Researcher: The starting design is a nanobody against a tautomerase family protein from Gammaproteobacteria.

Target: MPLYTVSTFNPIPQDKKQIIAKGITDTHCEITGAPAQFVQVLFFHGIKINKKQIAYVTGSIRSGRDASTKNKIITGFKEVIVNAIVTKQTNDSIGPERVSVVLQDVPAKWAIEGGAIMPEPGQEAEWLEKYAN

Starting nanobody: QVQLVESGGGLVQPGGSLRLSCVASGFKFSDLMDNWFRQAPGKEREFVAGVLPRSGFPYYADSVKGRFTVSRDDAKNTVYLQMNSLKPEDTGVYYCKRYNIGLGESLWGQGTQVTVSS

How does it sit?

Modeller: Every structure and outcome here is computed, not measured. Numbering runs sequentially along each chain, without an antibody scheme.

The nanobody lies across two helical stretches of the target. Its CDR2 loop covers the one running from Ile19 to Glu30, while CDR1 and CDR3 reach the other, around Glu79. Framework residues touch a neighbouring loop. Each candidate is compared with the reference, meaning the best design so far.

Researcher: How is binding affected by Asn35 to Ser, Leu52 to Met and Tyr59 to Val together?

Modeller: Very negatively, the prediction says, and no reliable pose emerges. In the reference, Asn35 and Tyr59 hydrogen-bond to the target's Asn83, and Leu52 rests on its Lys22 and Gly23. Serine may be too short to reach, and valine cannot make that bond, but no single replacement can be blamed.

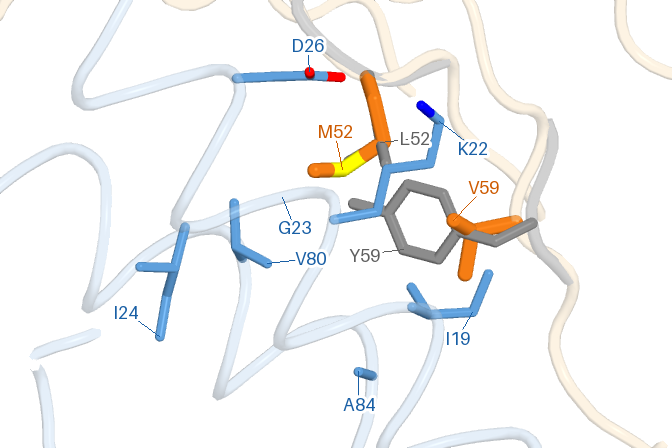
Leu52 to Met and Tyr59 to Val on the reference pose near Ile19, Lys22 and Gly23, with old side chains gray, new ones orange and target residues blue. These views use one predicted model apiece and draw its polar contacts as dashes; a bond that most other predictions lack is treated as absent in the text.

Researcher: Assuming the Lys97 to Leu candidate were built, would it beat the reference?

Modeller: Probably not; it is predicted to fall far short, without a dependable pose. Lys97 in CDR3 forms a salt bridge with the target's Glu79. Leucine presumably leaves that acid without its partner.

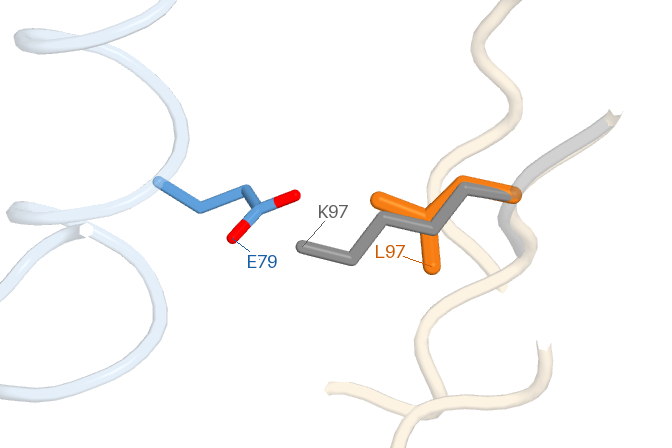
Lys97 to Leu on the reference pose, beside the target's Glu79.

Researcher: If the binder carried Arg54 to Thr, would binding get stronger?

Modeller: No, it is expected to weaken sharply. Arg54 in CDR2 lies along the target's Asp26 and Cys29 and pairs with Glu30. Threonine has neither the reach nor the charge, which may be why the pose becomes uncertain.

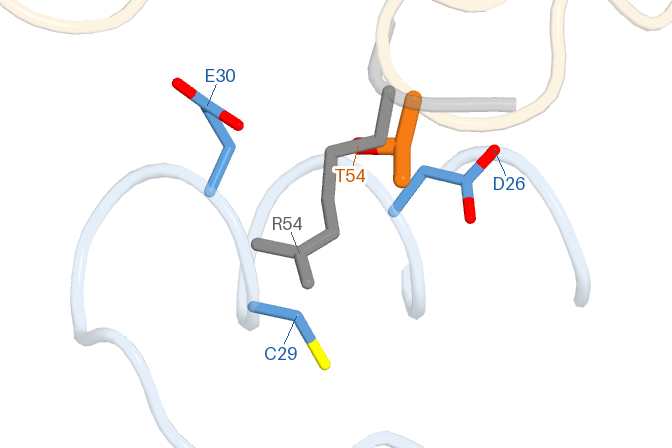
Arg54 to Thr on the reference pose, near the target's Asp26, Cys29 and Glu30.

Researcher: With Gly102 to Asn, would the binder hold on more firmly?

Modeller: Yes, more firmly in the model, so this becomes the reference. The glycine's backbone hydrogen-bonds to the target's Lys72, whereas asparagine only grazes Glu30, Ile31 and Lys72. The benefit may be indirect: the binder's Ser30 and Phe47 gain hydrogen bonds to the target's Glu30 and Thr87, although its Asp31 and Ile101 lose packing.

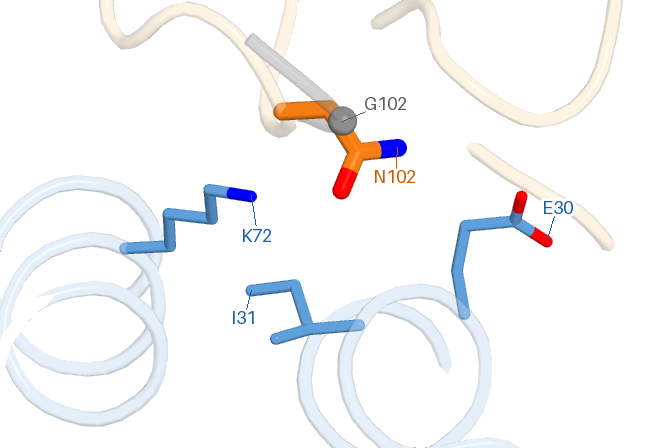
Gly102 to Asn, with the target's Glu30, Ile31 and Lys72.

Researcher: What would you expect Leu52 to Asp to do to binding?

Modeller: Probably weaken it greatly; the model finds no convincing placement. Leucine covers the target's Lys22 and Gly23. Aspartate would bring a charge to that snug spot, close to the target's acidic Asp26, which is likely costly.

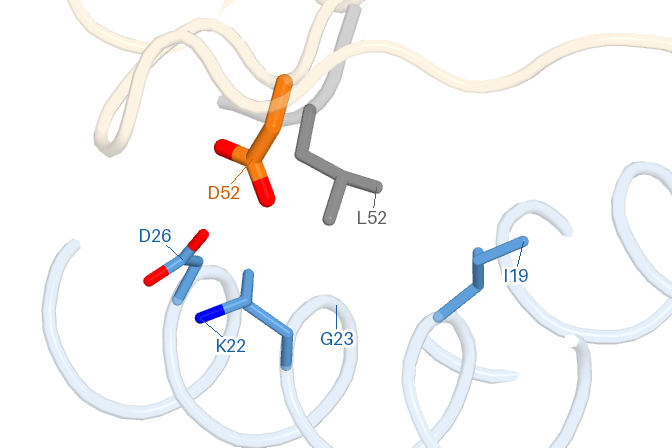
Leu52 to Asp on the reference pose, near the target's Lys22, Gly23 and Asp26.

Researcher: And how is binding affected by Leu52 to Tyr?

Modeller: Very negatively, as modelled. Leucine's fit against the target's Lys22 and Gly23 gives way to an unsettled pose, so there are no new contacts to explain why tyrosine fares badly in this candidate.

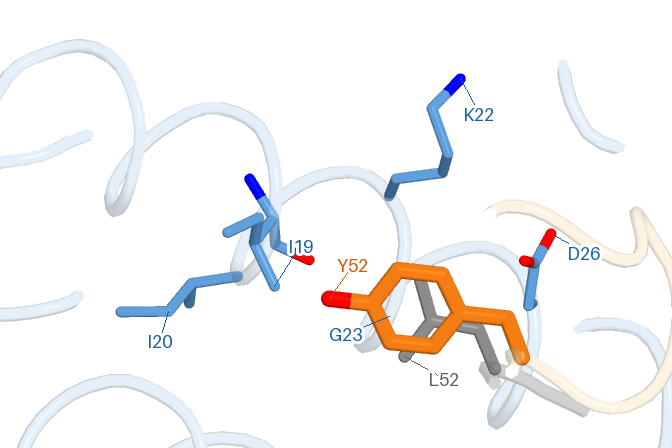
Leu52 to Tyr on the reference pose, near the target's Ile19, Lys22 and Gly23.

Researcher: Would a candidate with Pro53 to Val beat the reference?

Modeller: Most likely, yes; it is predicted to bind better and is carried forward. Proline only brushes the target's Asp26 and Thr27, and valine makes no lasting contact. Removing proline's constraint may let the binder settle differently: its Leu32, Met33 and Phe47 gain packing on the target's Thr27, Asn83 and Thr87, respectively. Its Asp31 also stops crowding the like-charged Glu30, though Ser30 and Arg54 lose hydrogen bonds.

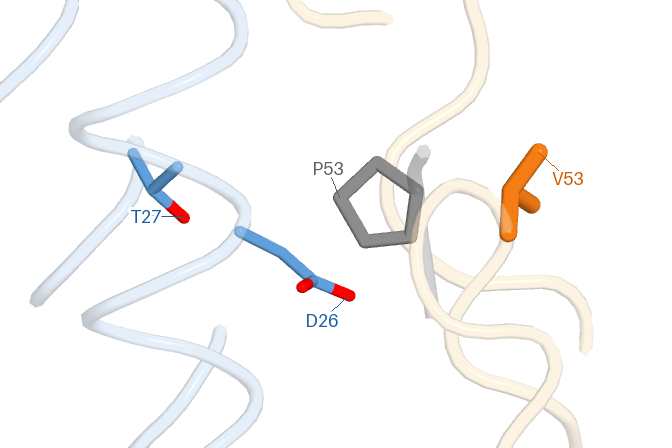
Pro53 to Val, with the target's Asp26 and Thr27.

Researcher: If the binder carried Phe57 to Asn, would binding strengthen?

Modeller: No, predicted binding drops steeply, and the pose is unreliable. This CDR2 ring lies on the target's Gln18, Ile19 and Lys22. A small polar amide is probably a poor cover for their hydrocarbon portions.

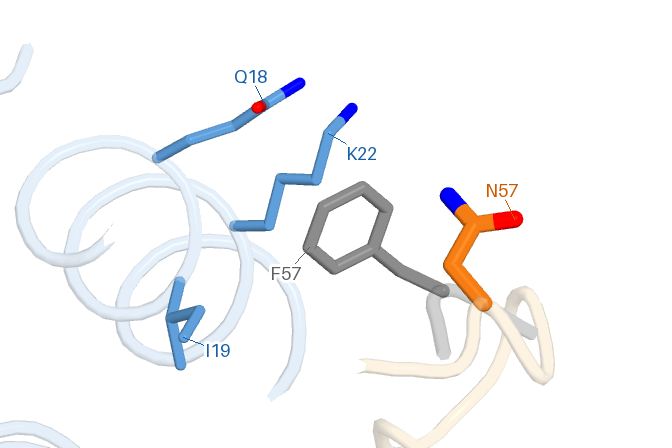
Phe57 to Asn on the reference pose, near the target's Gln18, Ile19 and Lys22.

Researcher: Would Phe57 to Val give a firmer hold?

Modeller: No, a much looser one is predicted, again with no clear pose. Valine is hydrophobic but probably too small to span the patch that the ring covers.

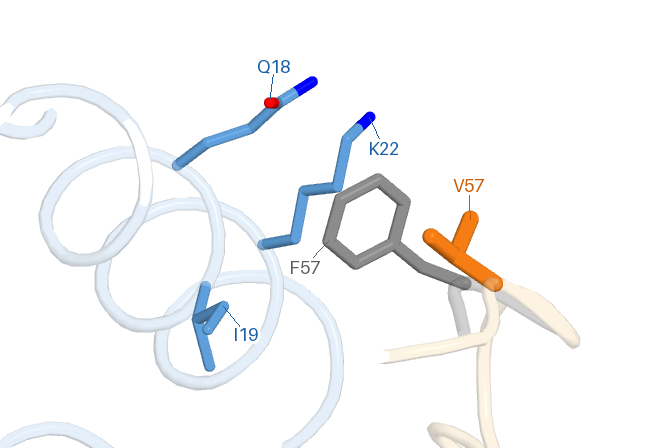
Phe57 to Val on the reference pose, beside the target's Gln18, Ile19 and Lys22.

Researcher: What do you expect from Phe57 to Arg?

Modeller: Probably far weaker binding, with no trustworthy pose. Arginine has length but brings positive charge near the target's Lys22. Together, these replacements suggest that the patch prefers a broad, nonpolar face.

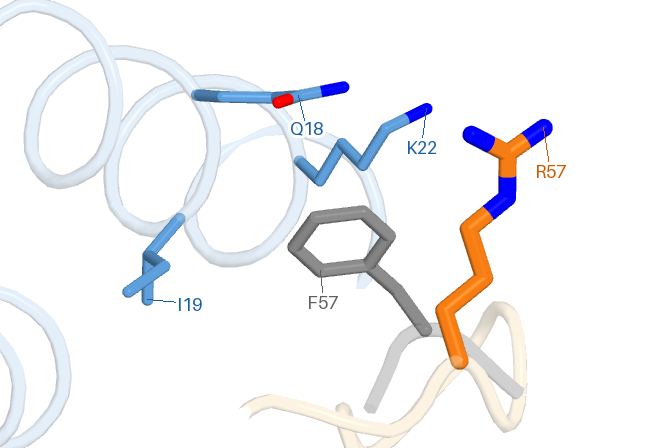
Phe57 to Arg on the reference pose, with the target's Gln18, Ile19 and Lys22.

Researcher: How does Tyr99 to Leu affect binding?

Modeller: Negatively, in the prediction. Tyr99 in CDR3 hydrogen-bonds to the backbone of the target's Thr75 and sits against Gly76 and Glu79. Leucine keeps only the Glu79 contact, and the binder's Phe57 slips off Gln18. Perhaps a branched chain suits this surface less well than a flat ring.

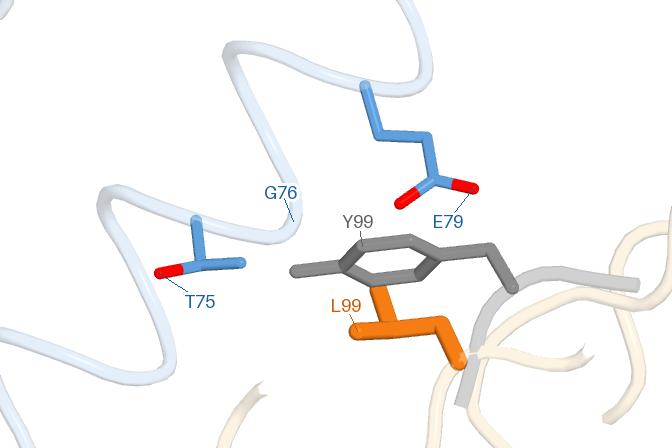
Tyr99 to Leu, with the target's Thr75, Gly76 and Glu79.

Researcher: Would a candidate combining Ser55 to Lys, Tyr99 to Arg and Ser106 to Tyr beat the reference?

Modeller: Probably not; it is computed to be far worse and has no settled pose. Ser55 and Ser106 hydrogen-bond to the target's Asp26 and Glu79, respectively. Larger side chains may not fit there, and the ring at 99 goes too, so the causes are entangled.

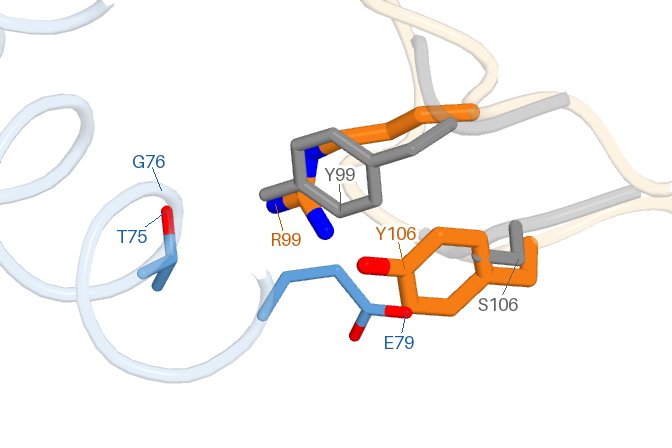
Ser106 to Tyr and Tyr99 to Arg on the reference pose, near the target's Thr75, Gly76 and Glu79.

Researcher: If the binder carried Arg54 to Met, would binding get stronger?

Modeller: No, it should weaken greatly, and the model cannot place it reliably. Methionine could mimic arginine's long stem along the target's Asp26 and Cys29, but not its salt bridge to Glu30. That points to the charge mattering.

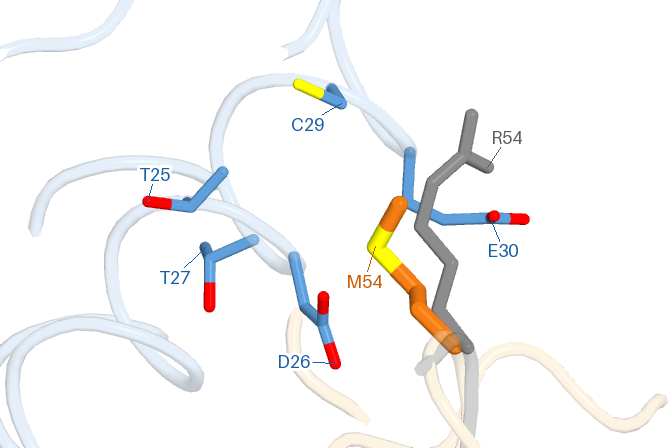
Arg54 to Met on the reference pose, near the target's Asp26, Cys29 and Glu30.

Researcher: With Ser30 to Pro, Arg54 to Phe and Asn102 to Tyr, would it hold more firmly?

Modeller: No, far less firmly, by prediction, and the pose shifts. Phe54 leaves the target's Glu30 and merely skims Glu79. Tyr102 trades the hydrogen bond Asn102 now makes with the target's Lys72 for a faint touch on Thr75. The binder's position 30 has no stable contact either way. The lost salt bridge is a plausible cause, though not isolated here.

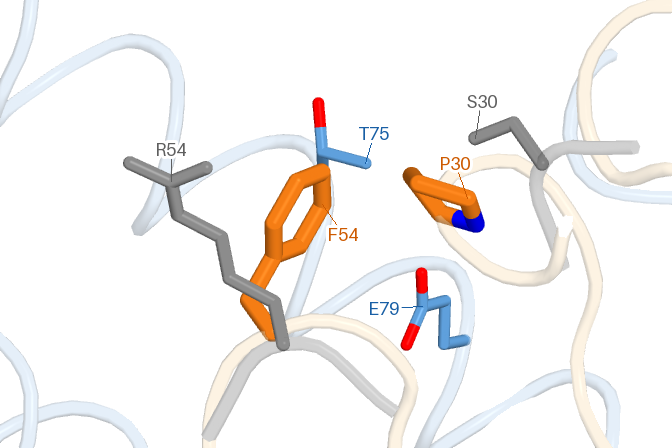
Arg54 to Phe and Ser30 to Pro, with the old binder laid onto the new pose near the target's Thr75 and Glu79.

Researcher: What would you expect from Leu32 to Tyr, Arg54 to Tyr and Tyr99 to Gly?

Modeller: Probably much weaker binding, with no credible pose. The candidate alters Leu32's fit on the target's Thr27, removes the charge facing Glu30 and strips the ring from beside Glu79. Any of these could contribute.

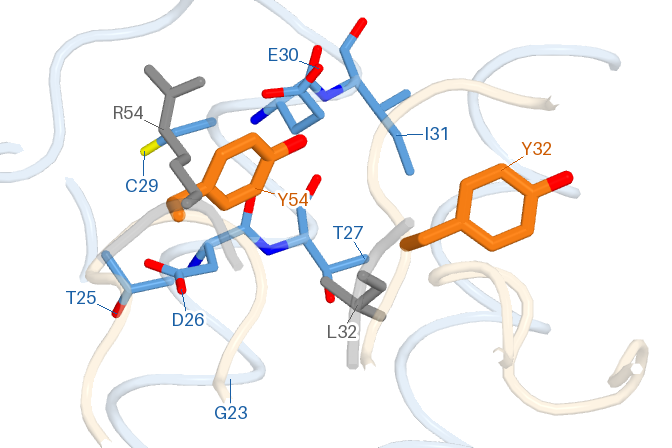
Arg54 to Tyr and Leu32 to Tyr on the reference pose, near the target's Asp26, Thr27 and Glu30.

Researcher: How is binding affected by Leu52 to Tyr, Tyr99 to Phe and Ile101 to Leu?

Modeller: Positively, the model predicts, making this the new reference. Tyr52 keeps leucine's contacts with the target's Lys22 and Gly23, and adds both packing on Ile19 and a hydrogen bond to its backbone. Leu101 keeps the target's Glu30 and Ile31 and adds Thr27. Phe99 stays on Glu79 but gives up Thr75 and Gly76.

No replacement earns the credit alone. Tyr52 fared badly earlier, so its value seems to depend on its companions or on Val53, adopted since.

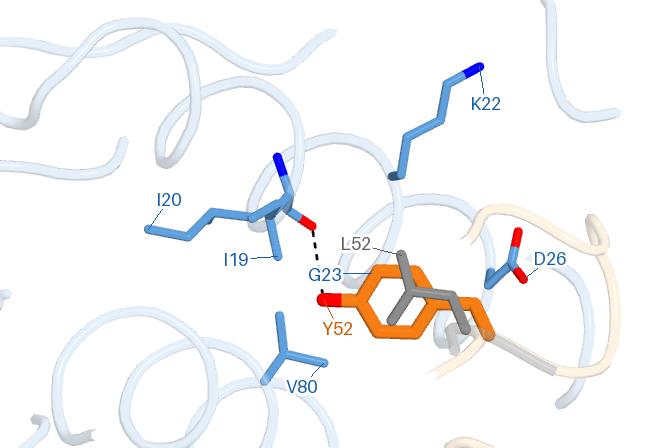
Leu52 to Tyr, with the target's Ile19, Lys22 and Gly23.

Researcher: Assuming Gly104 to Glu were built, would it beat the reference?

Modeller: Probably not; they are predicted to be about even, so glycine stays. It hardly meets the target's Thr75, while glutamate hydrogen-bonds to it and packs against both it and Lys72. The binder's Glu44 and Tyr52 also gain packing. These extra contacts may only repay the cost of pinning down a flexible, charged side chain.

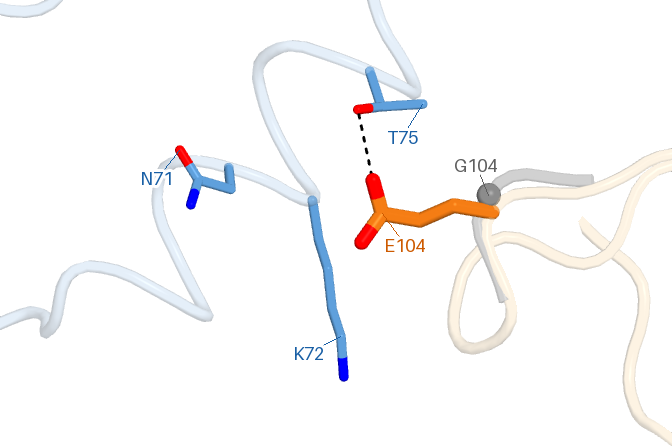
Gly104 to Glu, with the target's Asn71, Lys72 and Thr75.

Researcher: If the binder carried Tyr52 to Val, would binding strengthen?

Modeller: No, it is expected to weaken severely, leaving the pose in doubt. Valine cannot hydrogen-bond to the backbone of the target's Ile19, and is probably too short to cover Lys22 and Gly23.

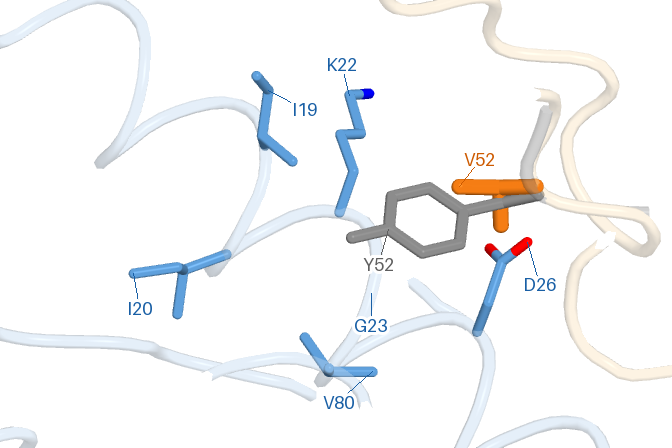
Tyr52 to Val on the reference pose, near the target's Ile19, Lys22 and Gly23.

Researcher: Which design is best overall?

Modeller: The one carrying Leu52 to Tyr, Pro53 to Val, Tyr99 to Phe, Ile101 to Leu and Gly102 to Asn. It is predicted to bind far better than the start, with a confidently modelled interface.

Final nanobody: QVQLVESGGGLVQPGGSLRLSCVASGFKFSDLMDNWFRQAPGKEREFVAGVYVRSGFPYYADSVKGRFTVSRDDAKNTVYLQMNSLKPEDTGVYYCKRFNLNLGESLWGQGTQVTVSS

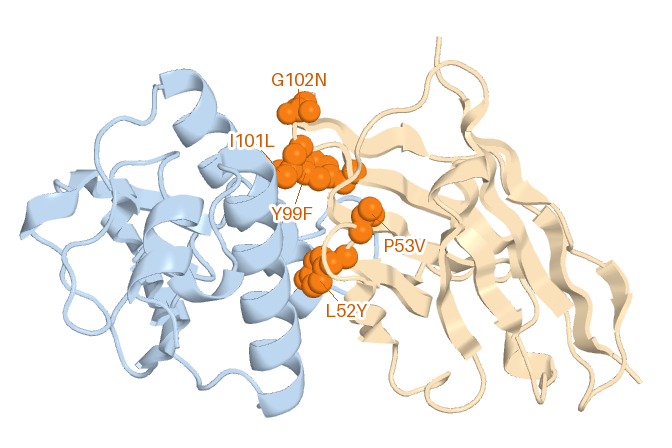
The final complex, with the target pale blue, the binder pale orange and side chains differing from the start as orange spheres.

Researcher: What does this target want from a binder?

Modeller: The predictions favor positive partners for its acids: Arg54 for Glu30 and Lys97 for Glu79. They favor a broad ring at binder position 57 over the target's Ile19 and Lys22, and probably another at 99 against Glu79. Position 52 takes leucine or, in the right surroundings, tyrosine. The binder's Asn35 and Tyr59 hydrogen-bond to the target's Asn83, and its Ser55 to Asp26, though none is tested alone.

Val53 and Asn102 are favored too, apparently through adjustments elsewhere in the interface. The predictions argue against removing either salt bridge, putting small or charged side chains at 52 or 57, and assuming that more contacts mean tighter binding.